Q: The target is the FMN reductase (NADH) RutF from Pseudomonadota: MQSQTLLADTPLQSPYVEKQDFRDAMARLGSAVNIITTDGPAGRAGFTASAVCSVTDTPPTLLVCLNRSASVYSVFKQNQTLCVNTLAAEHESLSNLFGGKTPMELRFSAARWSTLATGSPILHGAVVSFDCQIGQIVSVGTHDIFFCQALALTRNDDSHGLAYFDRRYHSLLKQ

The starting minibinder is: DDDDDDLFLEEGTELEFEDADGNELRIRFFYVLRRNKDGDERVIGYILIILDENGKILFAEEIDPDDDDDFFFFF

Computed backbone of the complex, before any changes:
């Protein structure tokens, strides 16, 4: 069997970086930490995320990335609303609670929540909360990008921030 | 070099709270670190433990911050 013939029919090897190298590099990007929440006809859910970014202010839009295989995915997709709760320095343990597999009711019991426009849970003490309607959704690989229009927000101007860098939490001290 | 690596825990923060039934609960969080023979440390995971007021473990899990499941979305 000619090895050249077999290799010629084989798809090209990936031109992309190795998955673990990419993950190790992204862990050093430095990011805010958020708990993304929803509550609606499909139920209440929440998860920890760093893949949040502003998009435009006309209309006020941010994006949230969510793995389609995540157990919470269908709840967010069906509810069509979410809140992005940017975590304060004291929220390290809460971040880990929402980042694991702890039963959802127990996760929500560990903090205090309110609502604004959508019914999505607003975290008391968050640095900011963006209460959003989910708009356009774009699929990329394993994830969907949810473009979200902010209908209401809260701010806690006295809070210290929480950052994730090198797989550790760091406090961002307000001057 | 992997054959010589040590694993150890570093304690993170704690959180105390009351569940919906009024039970006092505590969350303990640990970094899981790997140290190679050169002394370089790397966080490879987390352990989360939820305890009742008597110290009984009610829930425990290992968290991989890079896992795509129900989680920490850090890649």
């Amino acid at each position: 069997m000619q090895s050249q013939t077999l290799l010629a029919d084989t798809p090209l090897q990936s031109p992309y970086v190795e998955k673990q190298d990419f993950r190790d590099a992204m862990a050093r990007l430095g990011s805010a930490v958020n708990i993304i929440t929803t509550d609606g006809p499909a139920g209440r859910a929440g998860f920890t995320a760093s893949a949040v970014c502003s998009v435009t202010d006309t209309p006020p839009t941010l994006l949230v990335c969510l793995n389609r295989s995540a157990s919470v995915y269908s709840v967010f997709k069906q509810n069509q609303t979410l809140c992005v709760n940017t975590l304060a320095a004291e929220h390290e343990s809460l971040s880990n609670l929402f980042g694991g597999k702890t039963p959802m009711e127990l996760r929500f019991s560990a903090a205090r929540w309110s609502t604004l426009a959508t019914g999505s849970p607003i975290l008391h003490g968050a640095v900011v909360s963006f209460d959003c309607q989910i708009g356009q959704i774009v699929s990329v690989g394993t994830h969907d990008i949810f473009f979200c229009q902010a209908l209401a927000l809260t701010r806690n101007d006295d809070s210290h921030g929480l950052a994730y860098f090198d797989r550790r939490y760091h406090s961002l001290l307000k001057q | 070099d992997d054959d010589d690596d040590d694993l150890f825990l570093e304690e993170g923060t704690e959180l105390e709270f009351e569940d919906a039934d009024g039970n006092e609960l505590r969350i303990r969080f640990f970094y899981v670190l790997r140290r190679n023979k050169d002394g370089d440390e790397r966080v490879i995971g987390y352990i989360l433990i939820i305890l009742d007021e008597n110290g009984k473990i009610l829930f425990a899990e290992e968290i991989d911050p890079d896992d795509d499941d129900d989680f920490f979305f850090f890649f």

All structures and binding outcomes here are computed, not measured.

What happens to predicted binding with E61Q+F75L? Binder E61 hydrogen-bonds to target K101 and T102, and F75 rests against target F22 and M26.

A: It is roughly unchanged, so the starting design remains the running best. Q61 still bonds to both partners, suggesting the charge is dispensable. L75 gives up the phenylalanine's contacts at no evident cost.

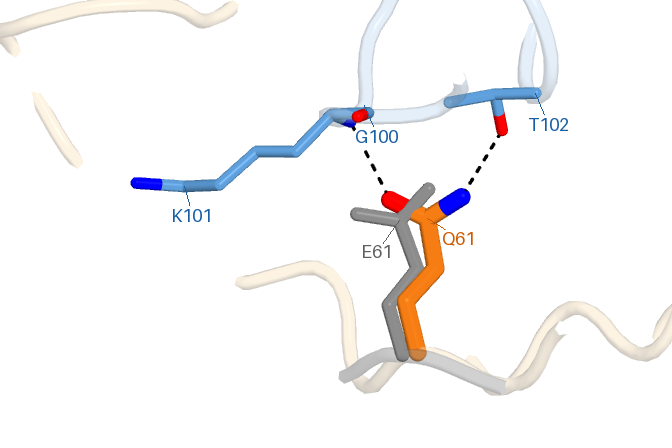
Binder E61Q beside target G100, K101 and T102, with the old side chain gray, the new one orange and target residues blue. Here and below, any dashes link polar atoms that lie close in one sampled model; only those that persist from model to model count as bonds in the text.

Q: Is E14D+L48I predicted to bind more strongly? Binder E14 grazes target S93, and L48 lies against target N96 and L97.

A: No, it appears comparable and is not kept. Both replacements make the same contacts, as might be expected from such similar side chains.

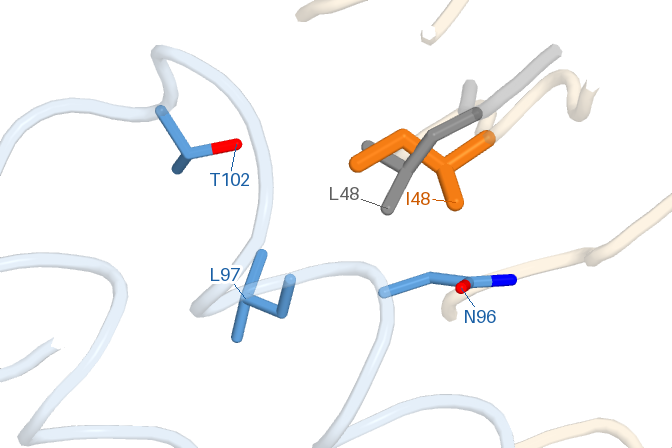
L48I beside target N96, L97 and T102.

Q: Binder F17 sits against target L106, S109 and A110, while Y31 touches target R168 and hydrogen-bonds to E92 and Y169. Is the forecast for F17Y+Y31Q stronger or weaker?

A: Much weaker, and it is dropped. The candidate has no reliable modelled placement, so its contacts cannot tell us which mutation is responsible.

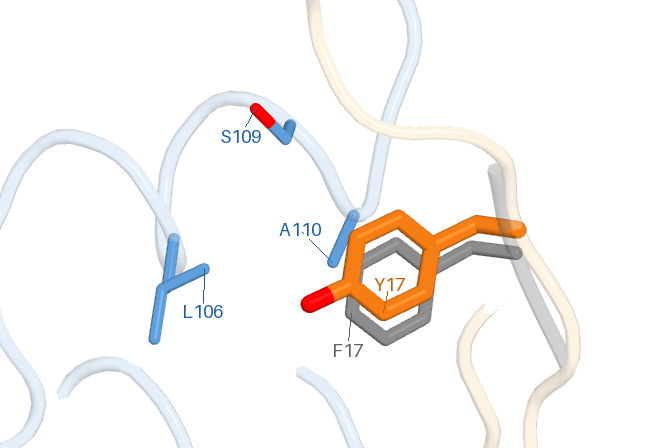
F17Y beside target L106, S109 and A110.

Q: Which way does predicted binding move with F17L+I27L? Binder F17 meets that same patch, and I27 touches target L97.

A: Downward, so the start still leads. L27 still reaches target L97, but L17 loses its side-chain contact with S109. Leucine may cover the patch less well than a ring, though neither mutation is tested alone.

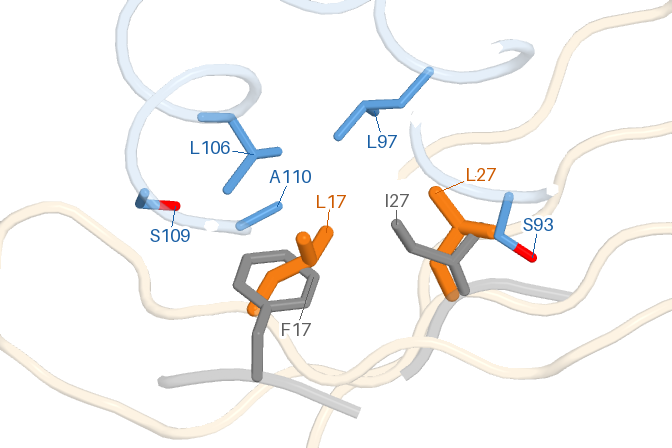
F17L+I27L beside target S93, L97, L106, S109 and A110.

Q: Would you expect E18K+Y46F to make a stronger or weaker binder? Binder E18 brushes target S109, and Y46 hydrogen-bonds to target Y164 and the R167 backbone.

A: Stronger in the prediction, and it becomes the running best. K18 still only brushes S109, while F46 trades the hydrogen bonds for nonpolar contact with Y164. That spot may suit a plain ring, although the charge reversal at binder position 18 could also contribute.

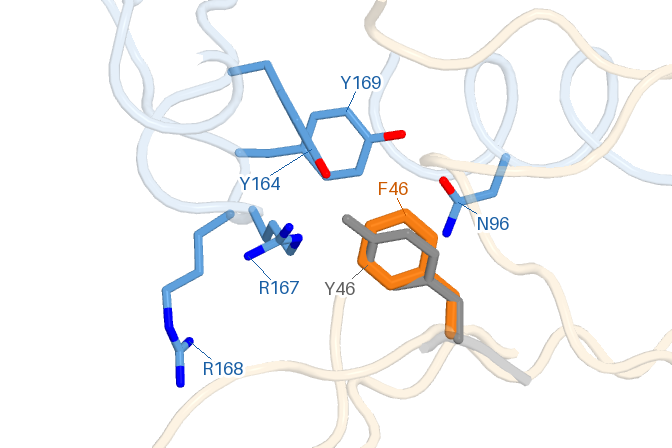
Y46F beside target N96, Y164, R167, R168 and Y169.

Q: Is L48K+F71Y+F72G predicted to be favourable? In the running best, binder L48 touches target N96 and L97, F71 touches G99, and F72 touches F47, N67 and A70.

A: Yes, and it is carried forward. Binder K48 hydrogen-bonds to target T102 and the backbone of N96 and G99, and Y71 bonds to N96. G72 pairs its backbone with target T48 and S50. Satisfying these polar groups plausibly helps, but the credit belongs to the three mutations together.

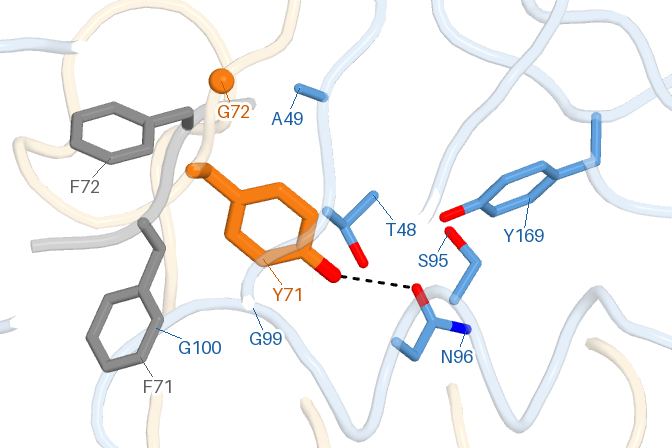
F71Y+F72G beside target T48, A49, S95, N96, G99, G100 and Y169.

Q: What does F59Y+D70Y+F73M do to modelled binding? Binder F59 covers target K101 through P103, and D70 bonds to target S71 and salt-bridges K101. F73 nestles among target V33, T48, S50, Y164 and Y169.

A: It gets far weaker, and the candidate is discarded. The binder shifts: Y59 adds a bond to the K101 backbone, but Y70 loses the S71 bonds and the salt bridge, and M73 leaves most of the ring's partners. Those losses probably loosen the binder's tail.

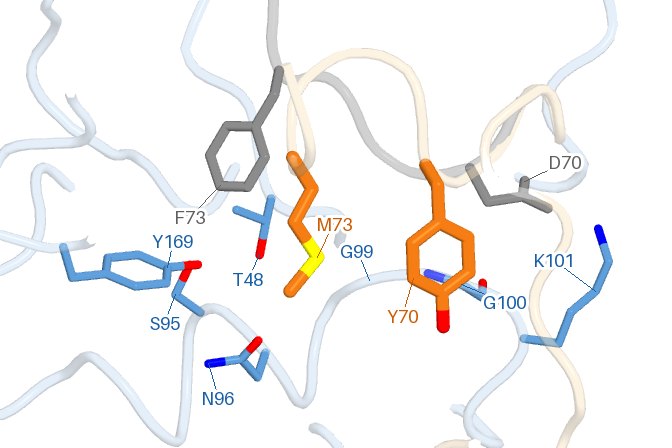
D70Y+F73M beside target T48, N96, G99, G100, K101 and Y169.

Q: Should G12Q+D70E bind more strongly? Binder G12 is just within reach of target E92, and D70 holds target S71 and K101.

A: No, it is predicted to bind more weakly and is set aside. Q12 bonds to E92, but neighbouring binder T13 loses its hold there. E70 keeps the S71 bonds without the K101 salt bridge, perhaps because it is too long. Either loss could matter.

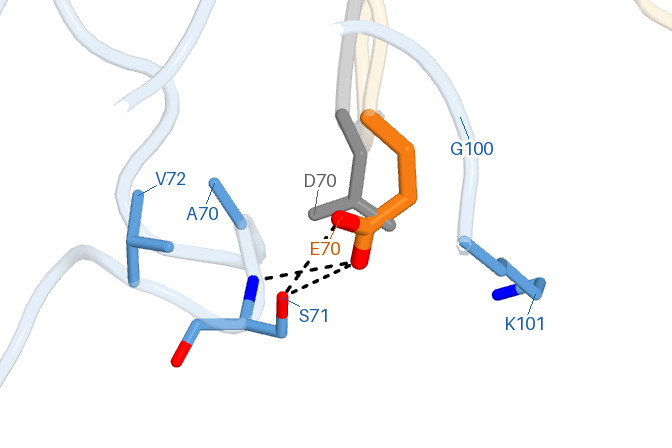
D70E beside target A70, S71, V72, G100 and K101.

Q: Is G72Q+F74Y stronger or weaker in the model? Binder G72 pairs with the backbone of target T48 and S50, and F74 lies against target M26, A27 and Y164.

A: About equal, so the running best stays. Q72 preserves the backbone pairing, suggesting glycine is not essential. Y74 keeps the ring's contacts and adds a bond to the Y164 backbone, without a net gain.

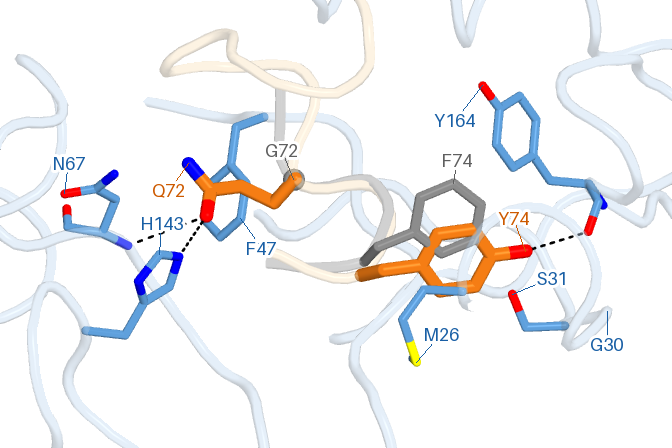
G72Q+F74Y beside target M26, F47, N67, H143 and Y164.

Q: In which direction does F17Y+I50N take predicted binding? Binder F17 now touches target S109 and A110, and I50 skims target L97, T102 and L106.

A: Sharply downward, and it is not kept. Y17 moves over to L106, and N50 finds no consistent partner. Both mutations add polarity near a largely nonpolar patch, a likely mismatch.

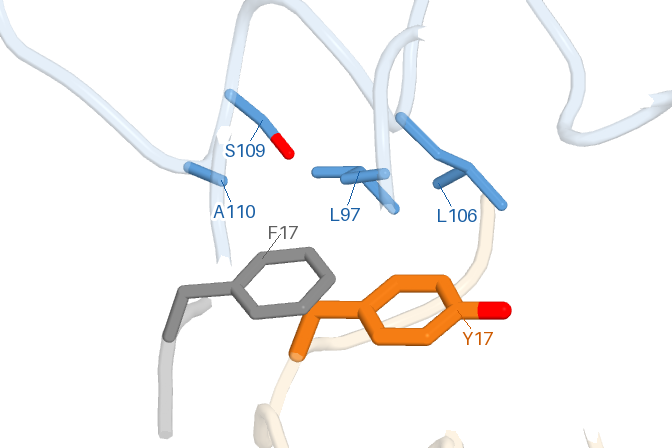
F17Y beside target L97, L106, S109 and A110.

Q: Would you call F17I+D66Q a stronger or weaker binder? Binder F17 contacts target S109 and A110, while D66 touches target R23 and salt-bridges R167, close to the like-charged D24.

A: Weaker, as computed, so it is dropped. I17 touches L106 and A110 but misses S109. Q66 hydrogen-bonds to target Q20 and R167, which may not make up for the lost charge pair.

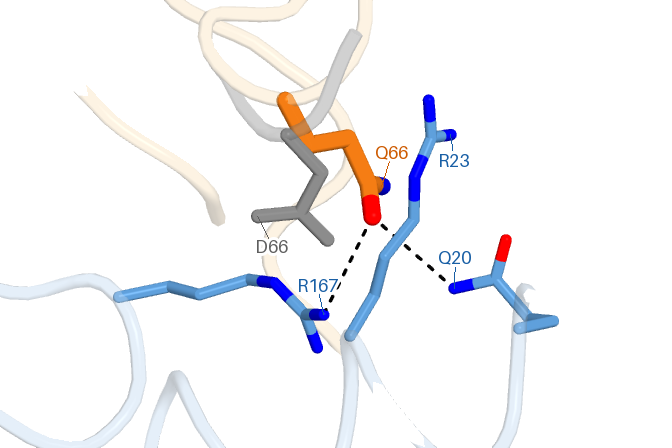
D66Q beside target Q20, R23 and R167.

Q: Do the predictions favour T13S+I27F? Binder T13 hydrogen-bonds to target E92 and S93, and I27 touches only target L97.

A: Yes, this becomes the running best. S13 adds a side-chain bond to E92, and F27 spreads across target S93, N96 and L97. A small hydroxyl side chain and a broad ring seem to fit this helix well as a pair.

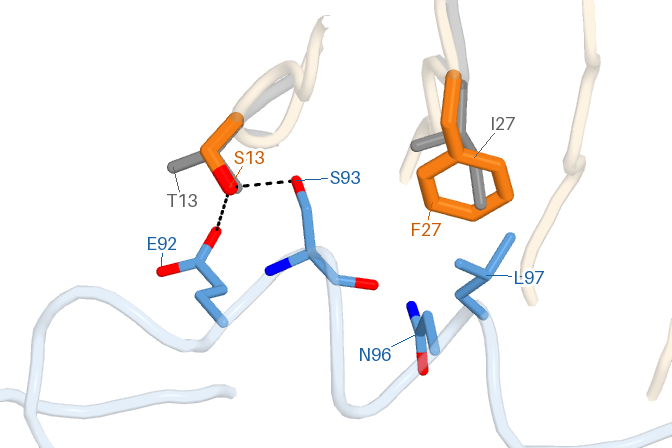
T13S+I27F beside target E92, S93, N96 and L97.

Q: What happens in the model with L33F+D66E? Binder L33 lightly touches target R168, and D66 salt-bridges target R167.

A: Predicted binding weakens, and neither mutation is kept. F33 makes no lasting contact, and E66 leaves R167, only grazing target Q20 and R23. Charge alone seems insufficient there; side-chain length may matter too.

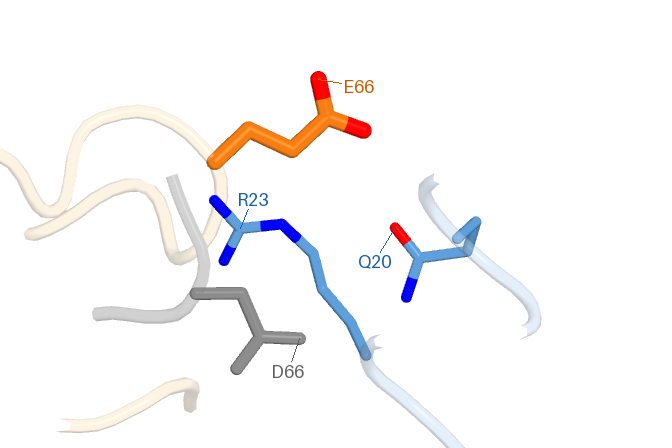
D66E beside target Q20 and R23, with the old binder laid onto the new pose.

Q: Is Y31W+L33Q expected to bind more strongly? Binder Y31 lies against target R168 and bonds to the Y169 backbone, while L33 grazes R168.

A: No, it appears to bind far more weakly and is discarded. Q33 still grazes R168. W31 touches Y169 but loses both tyrosine interactions, and binder S13 loses bonds to target E92 and S93. The bulkier ring may be disturbing its neighbours.

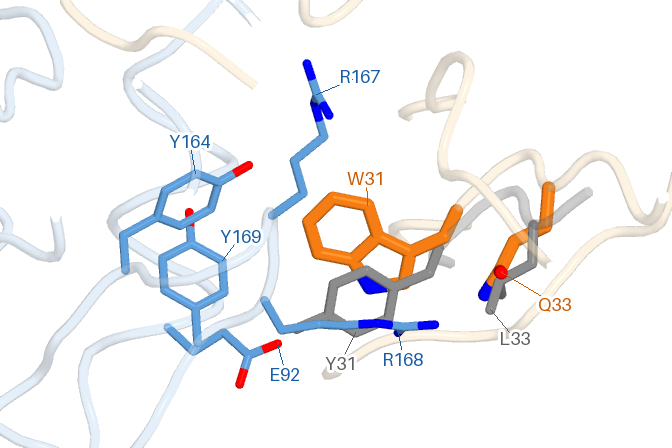
Y31W+L33Q beside target E92, Y164, R167, R168 and Y169.

Q: Is the prediction for F27S+F29Y+Y71N stronger or weaker? Binder F27 covers target S93, N96 and L97, F29 meets target E92, S93, N96 and Y169, and Y71 bonds to N96.

A: Weaker, so the running best holds. Y29 gains a bond to E92, but S27 hardly reaches the helix and N71 lets go of N96. Removing those rings probably costs more than the new bonds return.

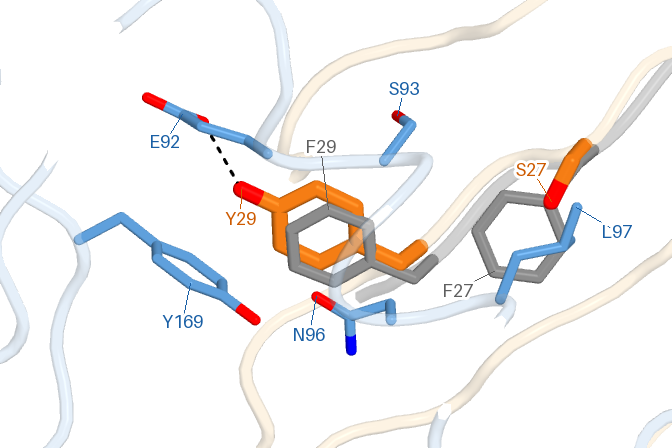
F27S+F29Y beside target E92, S93, N96, L97 and Y169.

Q: Is D66L+F74Y a favourable change in the model? Binder D66 pairs with target R167, and F74 touches target M26, A27 and Y164 and bonds to S50.

A: No, it is predicted to be unfavourable and is dropped. L66 rests against target Q20 and R23, and Y74 leaves its former partners for R23. Since F74Y is tolerated alongside G72Q, the lost salt bridge is the likelier cause.

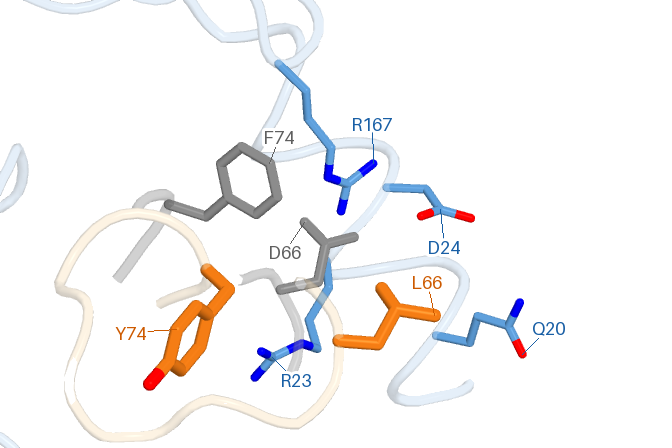
D66L+F74Y beside target Q20, R23, D24 and R167, with the old binder laid onto the new pose.

Q: Which design is best overall?

A: The one carrying T13S+E18K+I27F+Y46F+L48K+F71Y+F72G, with a confidently modelled interface and far better predicted binding than the start: DDDDDDLFLEEGSELEFKDADGNELRFRFFYVLRRNKDGDERVIGFIKIILDENGKILFAEEIDPDDDDDYGFFF

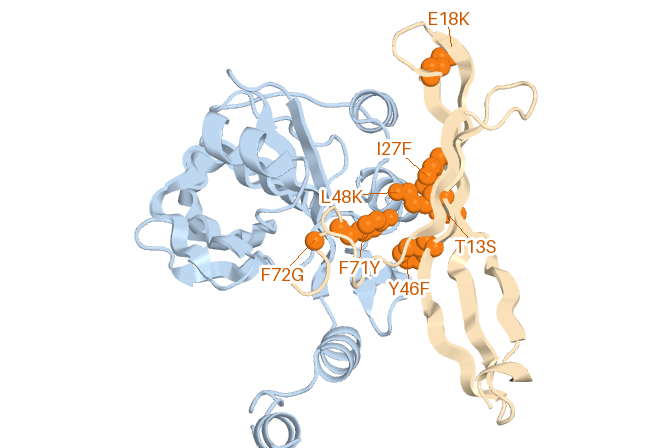
The final complex, with the target pale blue, the binder pale orange and side chains that differ from the start as orange spheres.

Q: What does this target want from a binder?

A: The predictions favour aromatic cover with well-placed polar contacts, though mutations always come in groups, so individual roles are inferred. Along the target helix from E92 to L97, they favour binder S13 for hydrogen bonds, F27 and F29 for nonpolar contact, and K48 and Y71 to bond with N96. Binder F17 suits the patch around target A110, F46 suits target Y164, and Y31 suits target R168 and Y169.

In the binder's tail, they favour aspartates at 66 and 70, facing target R167 and K101, backbone pairing from 72 to target T48 and S50, and rings at 73 and 74 against target Y164. Binder positions 14, 61 and 75 appear more forgiving.

They argue against replacing binder F17 or Y31, shrinking F27, or swapping D66 or D70, even for glutamate. Every candidate doing so has weaker predicted binding, even when it gains a hydrogen bond.